The target is a ChrR-like cupin domain-containing protein from Thiomonas, possibly just one domain of it: MYSPLALNLAEISTNPDSLTWEAHDSIGRKGTRIHRLFQSEKLGQQVALVHCAPGSYAQSHFHEGHESFYVLEGCFEDESGRYGKGQLVVYPPGSQHSWSCPEGALIYVVWGGPVSARNKN

The starting binder is a nanobody: DVQLVESGGGLVQPGGSLRLSCAASESLSRIRHMAWYRQGPGEQRELVAVIFSSGTTNYADSVKGRFTISRDNAKNMVYLLMSNLRPEDTAVYYCNRLGDEPWGQGTQVTVSS

Residues are numbered sequentially along each chain, not by an antibody scheme. The site on the target includes strands bearing Tyr57, Glu77, Trp99 and Ser100, and loops bearing Lys30, Gln59, Ser60, Glu79, Ser98, Pro102 and Glu103. The nanobody meets it with all three CDR loops and part of its framework. Every structure and binding change here is computed, not measured.

What is the predicted net effect on binding of Asn58Pro/Asp100Gly? In CDR2, Asn58 hydrogen-bonds to the target's Lys30 and rests against its Tyr57. In CDR3, Asp100 sits near the target's like-charged Glu79.

Result: A net loss is predicted, and the variant cannot be placed with confidence. Proline gives up the side-chain hydrogen bond and glycine may loosen CDR3, but either swap could be responsible.

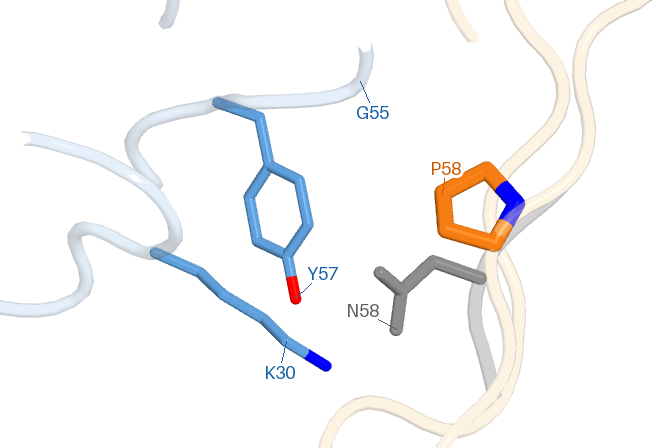
Asn58Pro beside the target's Lys30, Gly55 and Tyr57, with the old side chain gray, the new one orange and target residues blue. The close-ups each come from a single predicted structure, whose polar contacts are dashed; the text goes by what most predictions agree on, which may be fewer bonds.

Might Arg97Asn/Leu98His make this a weaker binder? Both lie in CDR3: Arg97 leans on the target's Glu79, while Leu98 lies against the target's Tyr57, Gln59 and Ser98 and bonds backbone to backbone with its Ser60.

Result: Yes, far weaker in the prediction, with no reliable pose. Losing a positive charge beside an acid and making a greasy contact polar could both be costly.

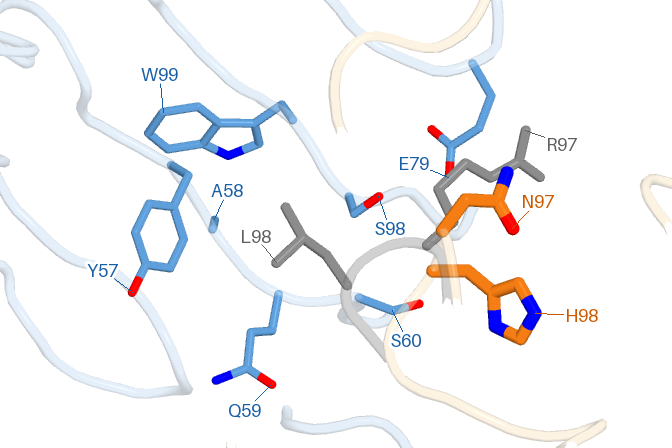
Arg97Asn/Leu98His laid onto the earlier pose, near the target's Tyr57, Gln59, Ser60 and Glu79.

Is Ser29Phe likely to harm binding? Ser29, in CDR1, has no steady contact with the target.

Result: Yes, it is predicted to be very harmful, and the docking becomes uncertain. The contacts do not explain why.

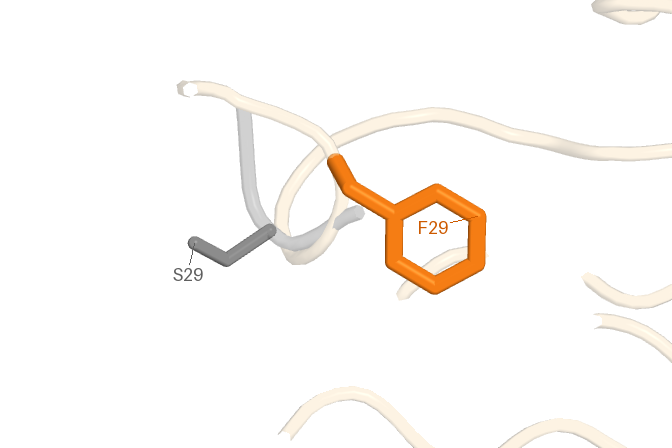
Ser29Phe laid onto the earlier pose, with no target residue close enough to draw.

What net effect is expected from Arg32His/Leu98Tyr? Arg32, in CDR1, hydrogen-bonds to the backbone of the target's Asp78 and touches its Gly81. Leu98 sits against the target's Tyr57, Gln59 and Ser98.

Result: A large predicted loss, without a trustworthy pose. Histidine may lack arginine's reach, and tyrosine may be too big for leucine's space.

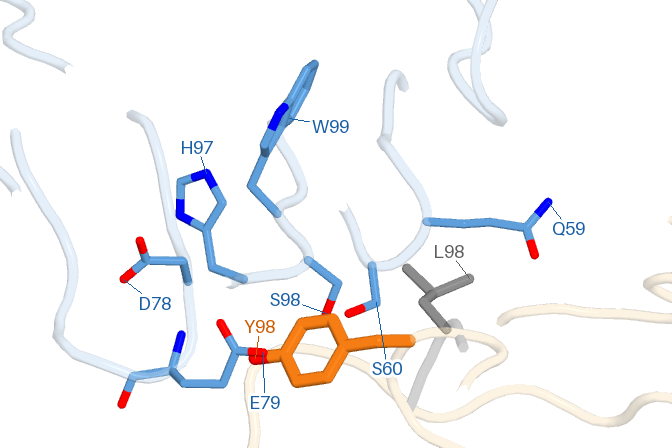
Leu98Tyr laid onto the earlier pose, near the target's Gln59, Ser60, Glu79 and Ser98.

Could you say whether Ser53Tyr/Gly99Thr weakens binding? Ser53, in CDR2, hydrogen-bonds to the target's Glu77, and Gly99, in CDR3, just grazes the target's Ser60.

Result: Yes, modelled binding is much weaker, and no dependable pose emerges. A ring may not fit where serine makes its short bond, or CDR3 may need glycine's flexibility.

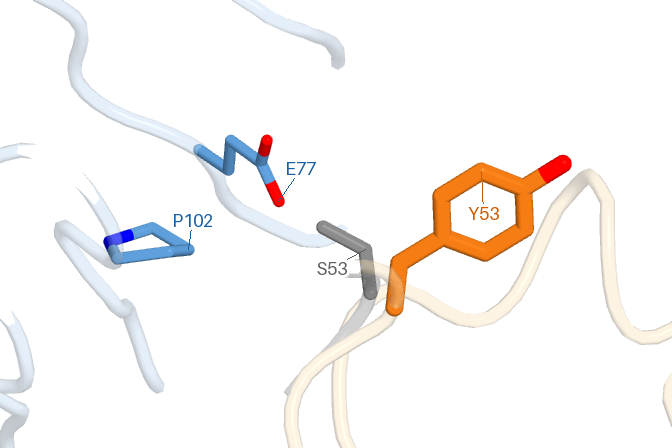
Ser53Tyr laid onto the earlier pose, beside the target's Glu77 and Pro102.

Would Thr56Gly be harmful to binding? Thr56 lies in CDR2 and makes no lasting contact with the target.

Result: No, it is predicted to be beneficial, and this variant becomes the best design so far. Gly56 makes no steady contact either, and the binder's Leu98 stops resting on the target's Ser98, so the contacts do not account for the gain. Perhaps glycine lets CDR2 bend more comfortably.

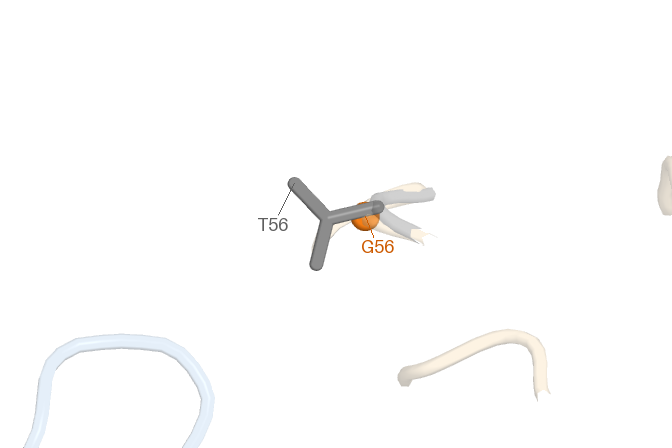
Thr56Gly, with no target residue near enough to show.

With Gly56 in place, what is the net effect of His33Tyr/Gly99Asn? His33, in CDR1, hydrogen-bonds to the target's Ser98 and Ser100 and nestles against its Trp99. Gly99 only brushes the target's Ser60.

Result: A large net loss is computed, and the binder's placement is doubtful. Tyrosine probably cannot reproduce the bonds of histidine's compact ring, though filling in Gly99 may also hurt.

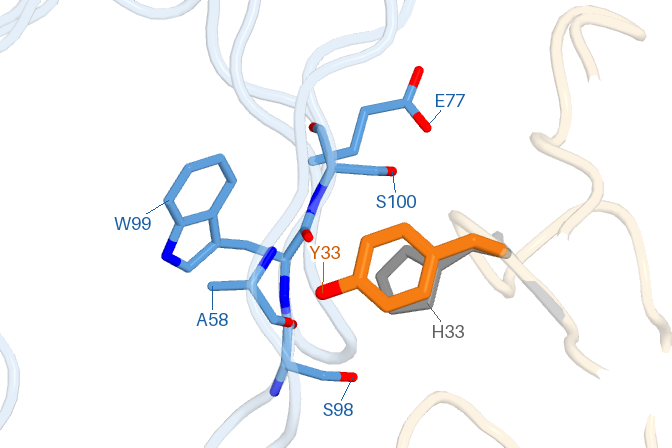
His33Tyr laid onto the earlier pose, by the target's Ser98, Trp99 and Ser100.

Does Phe52Gln/Ser53Arg make for a weaker binder? Phe52, in CDR2, covers the target's Gly55, Tyr57, Ser100 and Pro102, while neighbouring Ser53 bonds to the target's Glu77.

Result: Yes, a far weaker one by prediction, with no convincing pose. Removing a broad ring and inserting a long charged chain are both possible causes, and this pair cannot separate them.

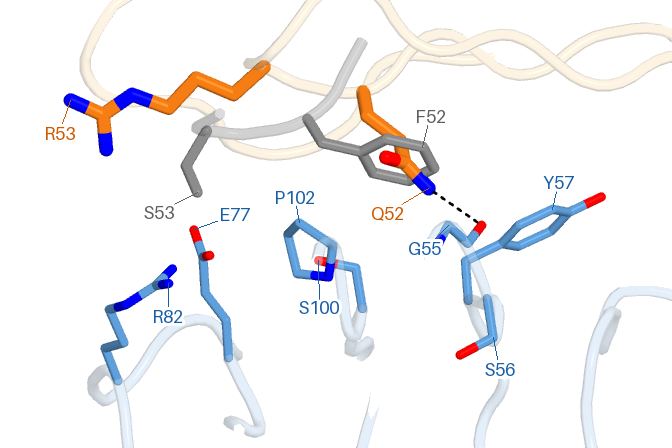
Phe52Gln/Ser53Arg near the target's Tyr57, Glu77, Arg82 and Pro102.

Is Ser53Arg alone likely to be harmful? It replaces the hydroxyl that bonds to the target's Glu77 with a positive charge.

Result: Yes, very harmful to predicted binding, and the pose is again unreliable. This swap could explain the previous loss by itself. Although arginine complements glutamate in charge, the spot probably suits only a small side chain, which would fit the tyrosine variant too.

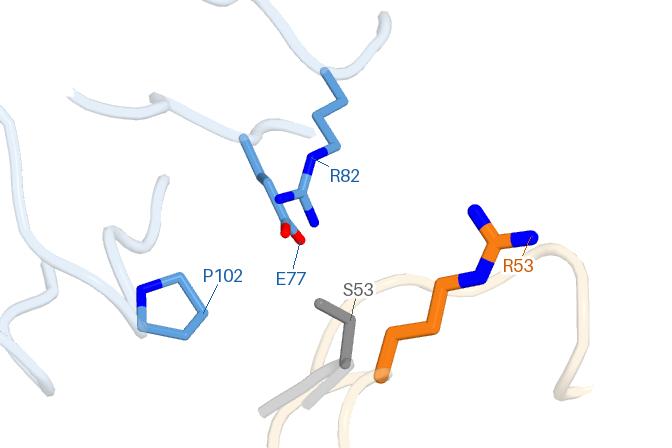
Ser53Arg beside the target's Glu77, Arg82 and Pro102.

What does Asn58Asp/Asp100Ser do to binding on balance? Asn58 hydrogen-bonds to the target's Lys30 and touches its Tyr57, and Asp100 still sits close to the target's Glu79.

Result: A net gain is predicted, and both swaps join the best design so far. Asp58 forms a salt bridge with Lys30 and a hydrogen bond to Tyr57, resting against both. The binder's Ser100 hydrogen-bonds to Glu79, where aspartate presumably was repelled. Each improves the charge match, so neither can take sole credit.

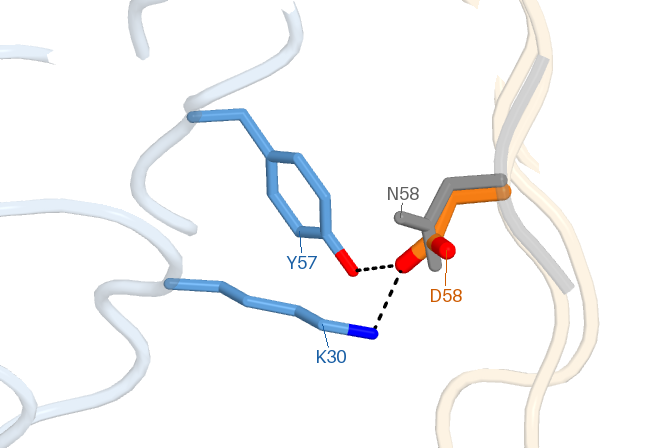
Asn58Asp with the target's Lys30 and Tyr57.

Might Arg32Leu/Tyr59Met weaken this design? Arg32 now lies along the target's Glu77 and Gly81, and the binder's Tyr59, in CDR2, makes only glancing contact with the target's Lys30.

Result: Yes, it is predicted to be weaker. Leu32 still touches Glu77 but no longer Gly81, and Met59 has no steady partner. A long, positive side chain may suit this acidic patch better, though the methionine could share the blame.

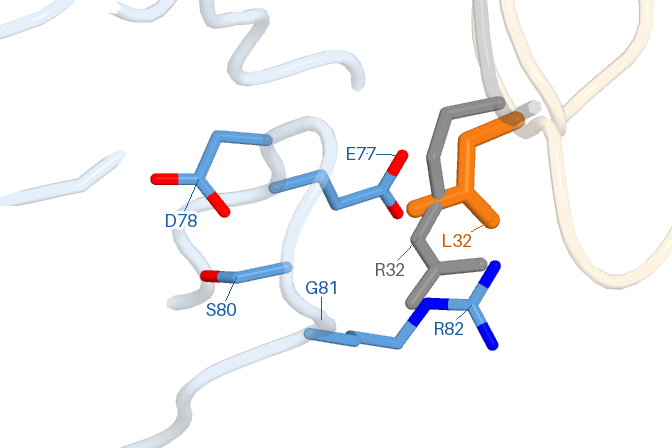
Arg32Leu by the target's Glu77, Asp78 and Gly81.

Is Asp58Ala/Gly99Glu likely to damage binding? Asp58 holds the target's Lys30 and Tyr57, while Gly99 lightly touches the target's Ser60 and Arg118.

Result: Yes, the expected damage is large, and the complex cannot be modelled confidently. Alanine can make neither the salt bridge nor the hydrogen bond, and glutamate adds bulk and charge to a loop that may tolerate neither.

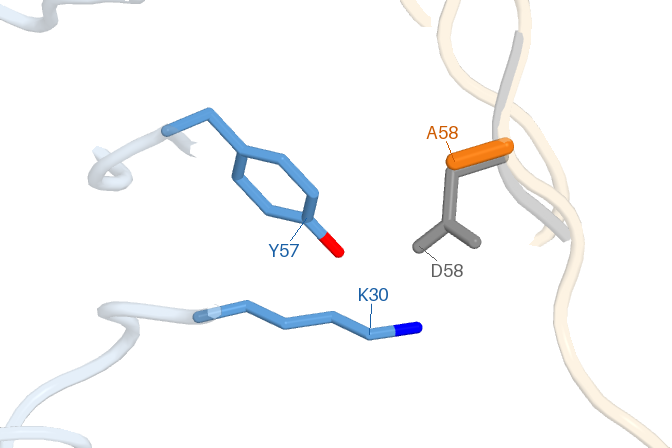
Asp58Ala next to the target's Lys30 and Tyr57.

What is the net effect of Asp58Pro/Ser100Lys? These swaps replace the binder's salt bridge partner for the target's Lys30 and its hydrogen bond donor to the target's Glu79.

Result: A large loss in predicted binding. Pro58 keeps only a contact with Tyr57, and Lys100 lies against Glu79 without forming a salt bridge. Polar bonds vanish at both positions, which probably explains the drop.

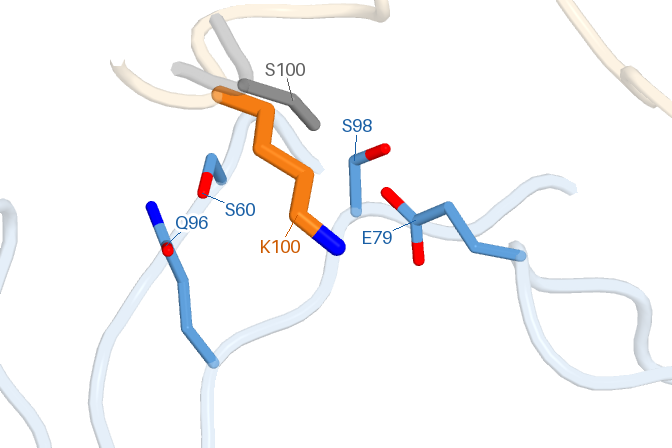
Ser100Lys near the target's Ser60, Glu79 and Ser98.

Would Ser29Phe give a weaker binder now that Gly56, Asp58 and Ser100 are in the design? Ser29 still has no regular partner on the target.

Result: Yes, much weaker, as modelled. Phe29 finds no partner either, and the binder's Arg32 loses touch with the target's Gly81. The ring may disturb CDR1 indirectly, but that small change hardly explains so large a loss.

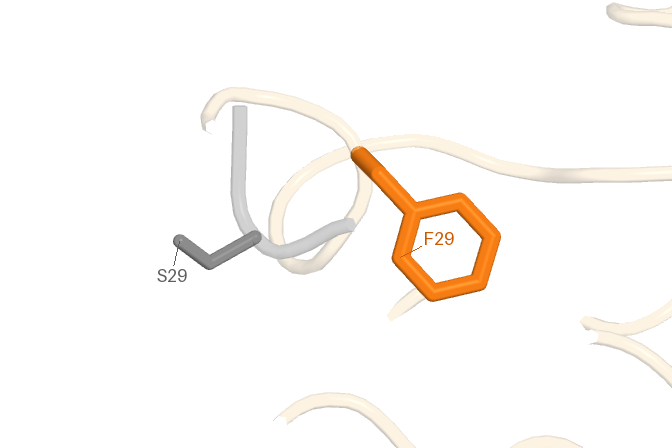
Ser29Phe with the old binder laid onto the new pose and no target residue within drawing range.

Is Ser29Phe/Phe52Asn likely to be harmful? Ser29 makes no steady target contact, whereas Phe52 spreads over the target's Gly55, Tyr57, Ser100 and Pro102.

Result: No, it is predicted to be beneficial, and both swaps enter the best design so far. Phe29 still makes no steady contact, Asn52 touches only Pro102, and the binder's Ser100 gains a hydrogen bond to the target's Ser98. Since Ser29Phe alone did badly on the same design, Phe52Asn makes the difference here, though it is not tested without Phe29. The smaller side chain may let the binder settle differently.

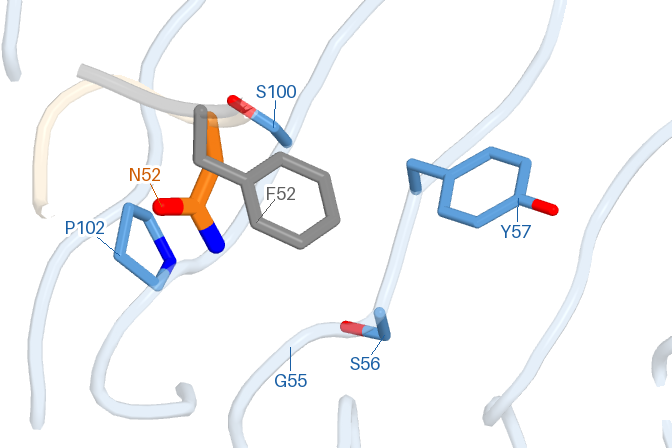
Phe52Asn near the target's Gly55, Tyr57, Ser100 and Pro102.

What net change in binding comes with Arg32Gly/Ser54Thr? Arg32 rests on the target's Glu77 and Gly81, and Ser54, in CDR2, hydrogen-bonds to the target's Glu103.

Result: A net loss is predicted. Gly32 merely skims the target's Arg82, and Thr54 leans on the target's Pro102 instead of bonding to Glu103. Either lost interaction could be the cause.

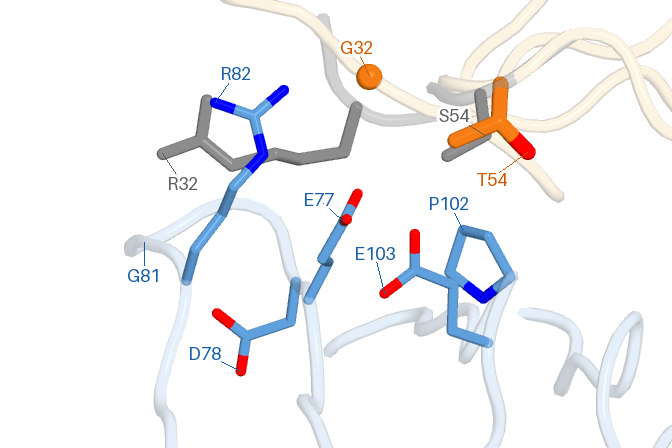
Arg32Gly/Ser54Thr among the target's Glu77, Gly81, Arg82, Pro102 and Glu103.

The best design overall carries Ser29Phe/Phe52Asn/Thr56Gly/Asn58Asp/Asp100Ser. Its predicted binding is far better than the starting design's, and its interface is modelled with confidence: DVQLVESGGGLVQPGGSLRLSCAASESLFRIRHMAWYRQGPGEQRELVAVINSSGGTDYADSVKGRFTISRDNAKNMVYLLMSNLRPEDTAVYYCNRLGSEPWGQGTQVTVSS

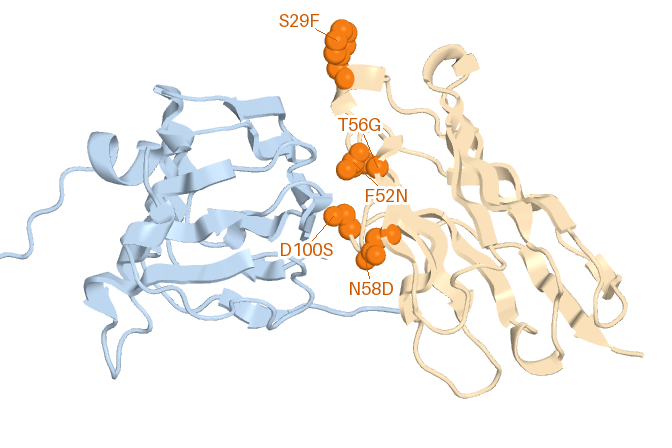
The whole final complex, with the target pale blue, the binder pale orange and side chains that differ from the start as orange spheres.

What does this target want from a binder? The predictions favor matched charges and short polar bonds: aspartate at binder position 58 for the target's Lys30 and Tyr57, and serines at 53, 54 and 100 for its Glu77, Glu103 and Glu79. They also favor keeping His33 against the target's Ser98, Trp99 and Ser100, the long Arg32 and Arg97 beside its acids, and Leu98 on its Tyr57 and Gln59. The binder's Tyr37, Leu47 and Val50 support that same Tyr57 and Gln59 surface, though they are never varied. In CDR2, glycine is favored at 56, and asparagine at 52 when paired with Phe29.

The predictions argue against bulk at binder position 53 and against Phe29 while Phe52 remains. Less certainly, because the evidence comes from paired swaps, they discourage proline or alanine at 58, an acid or lysine at 100, shortening Arg32, rings at 98 and adding a side chain at 99.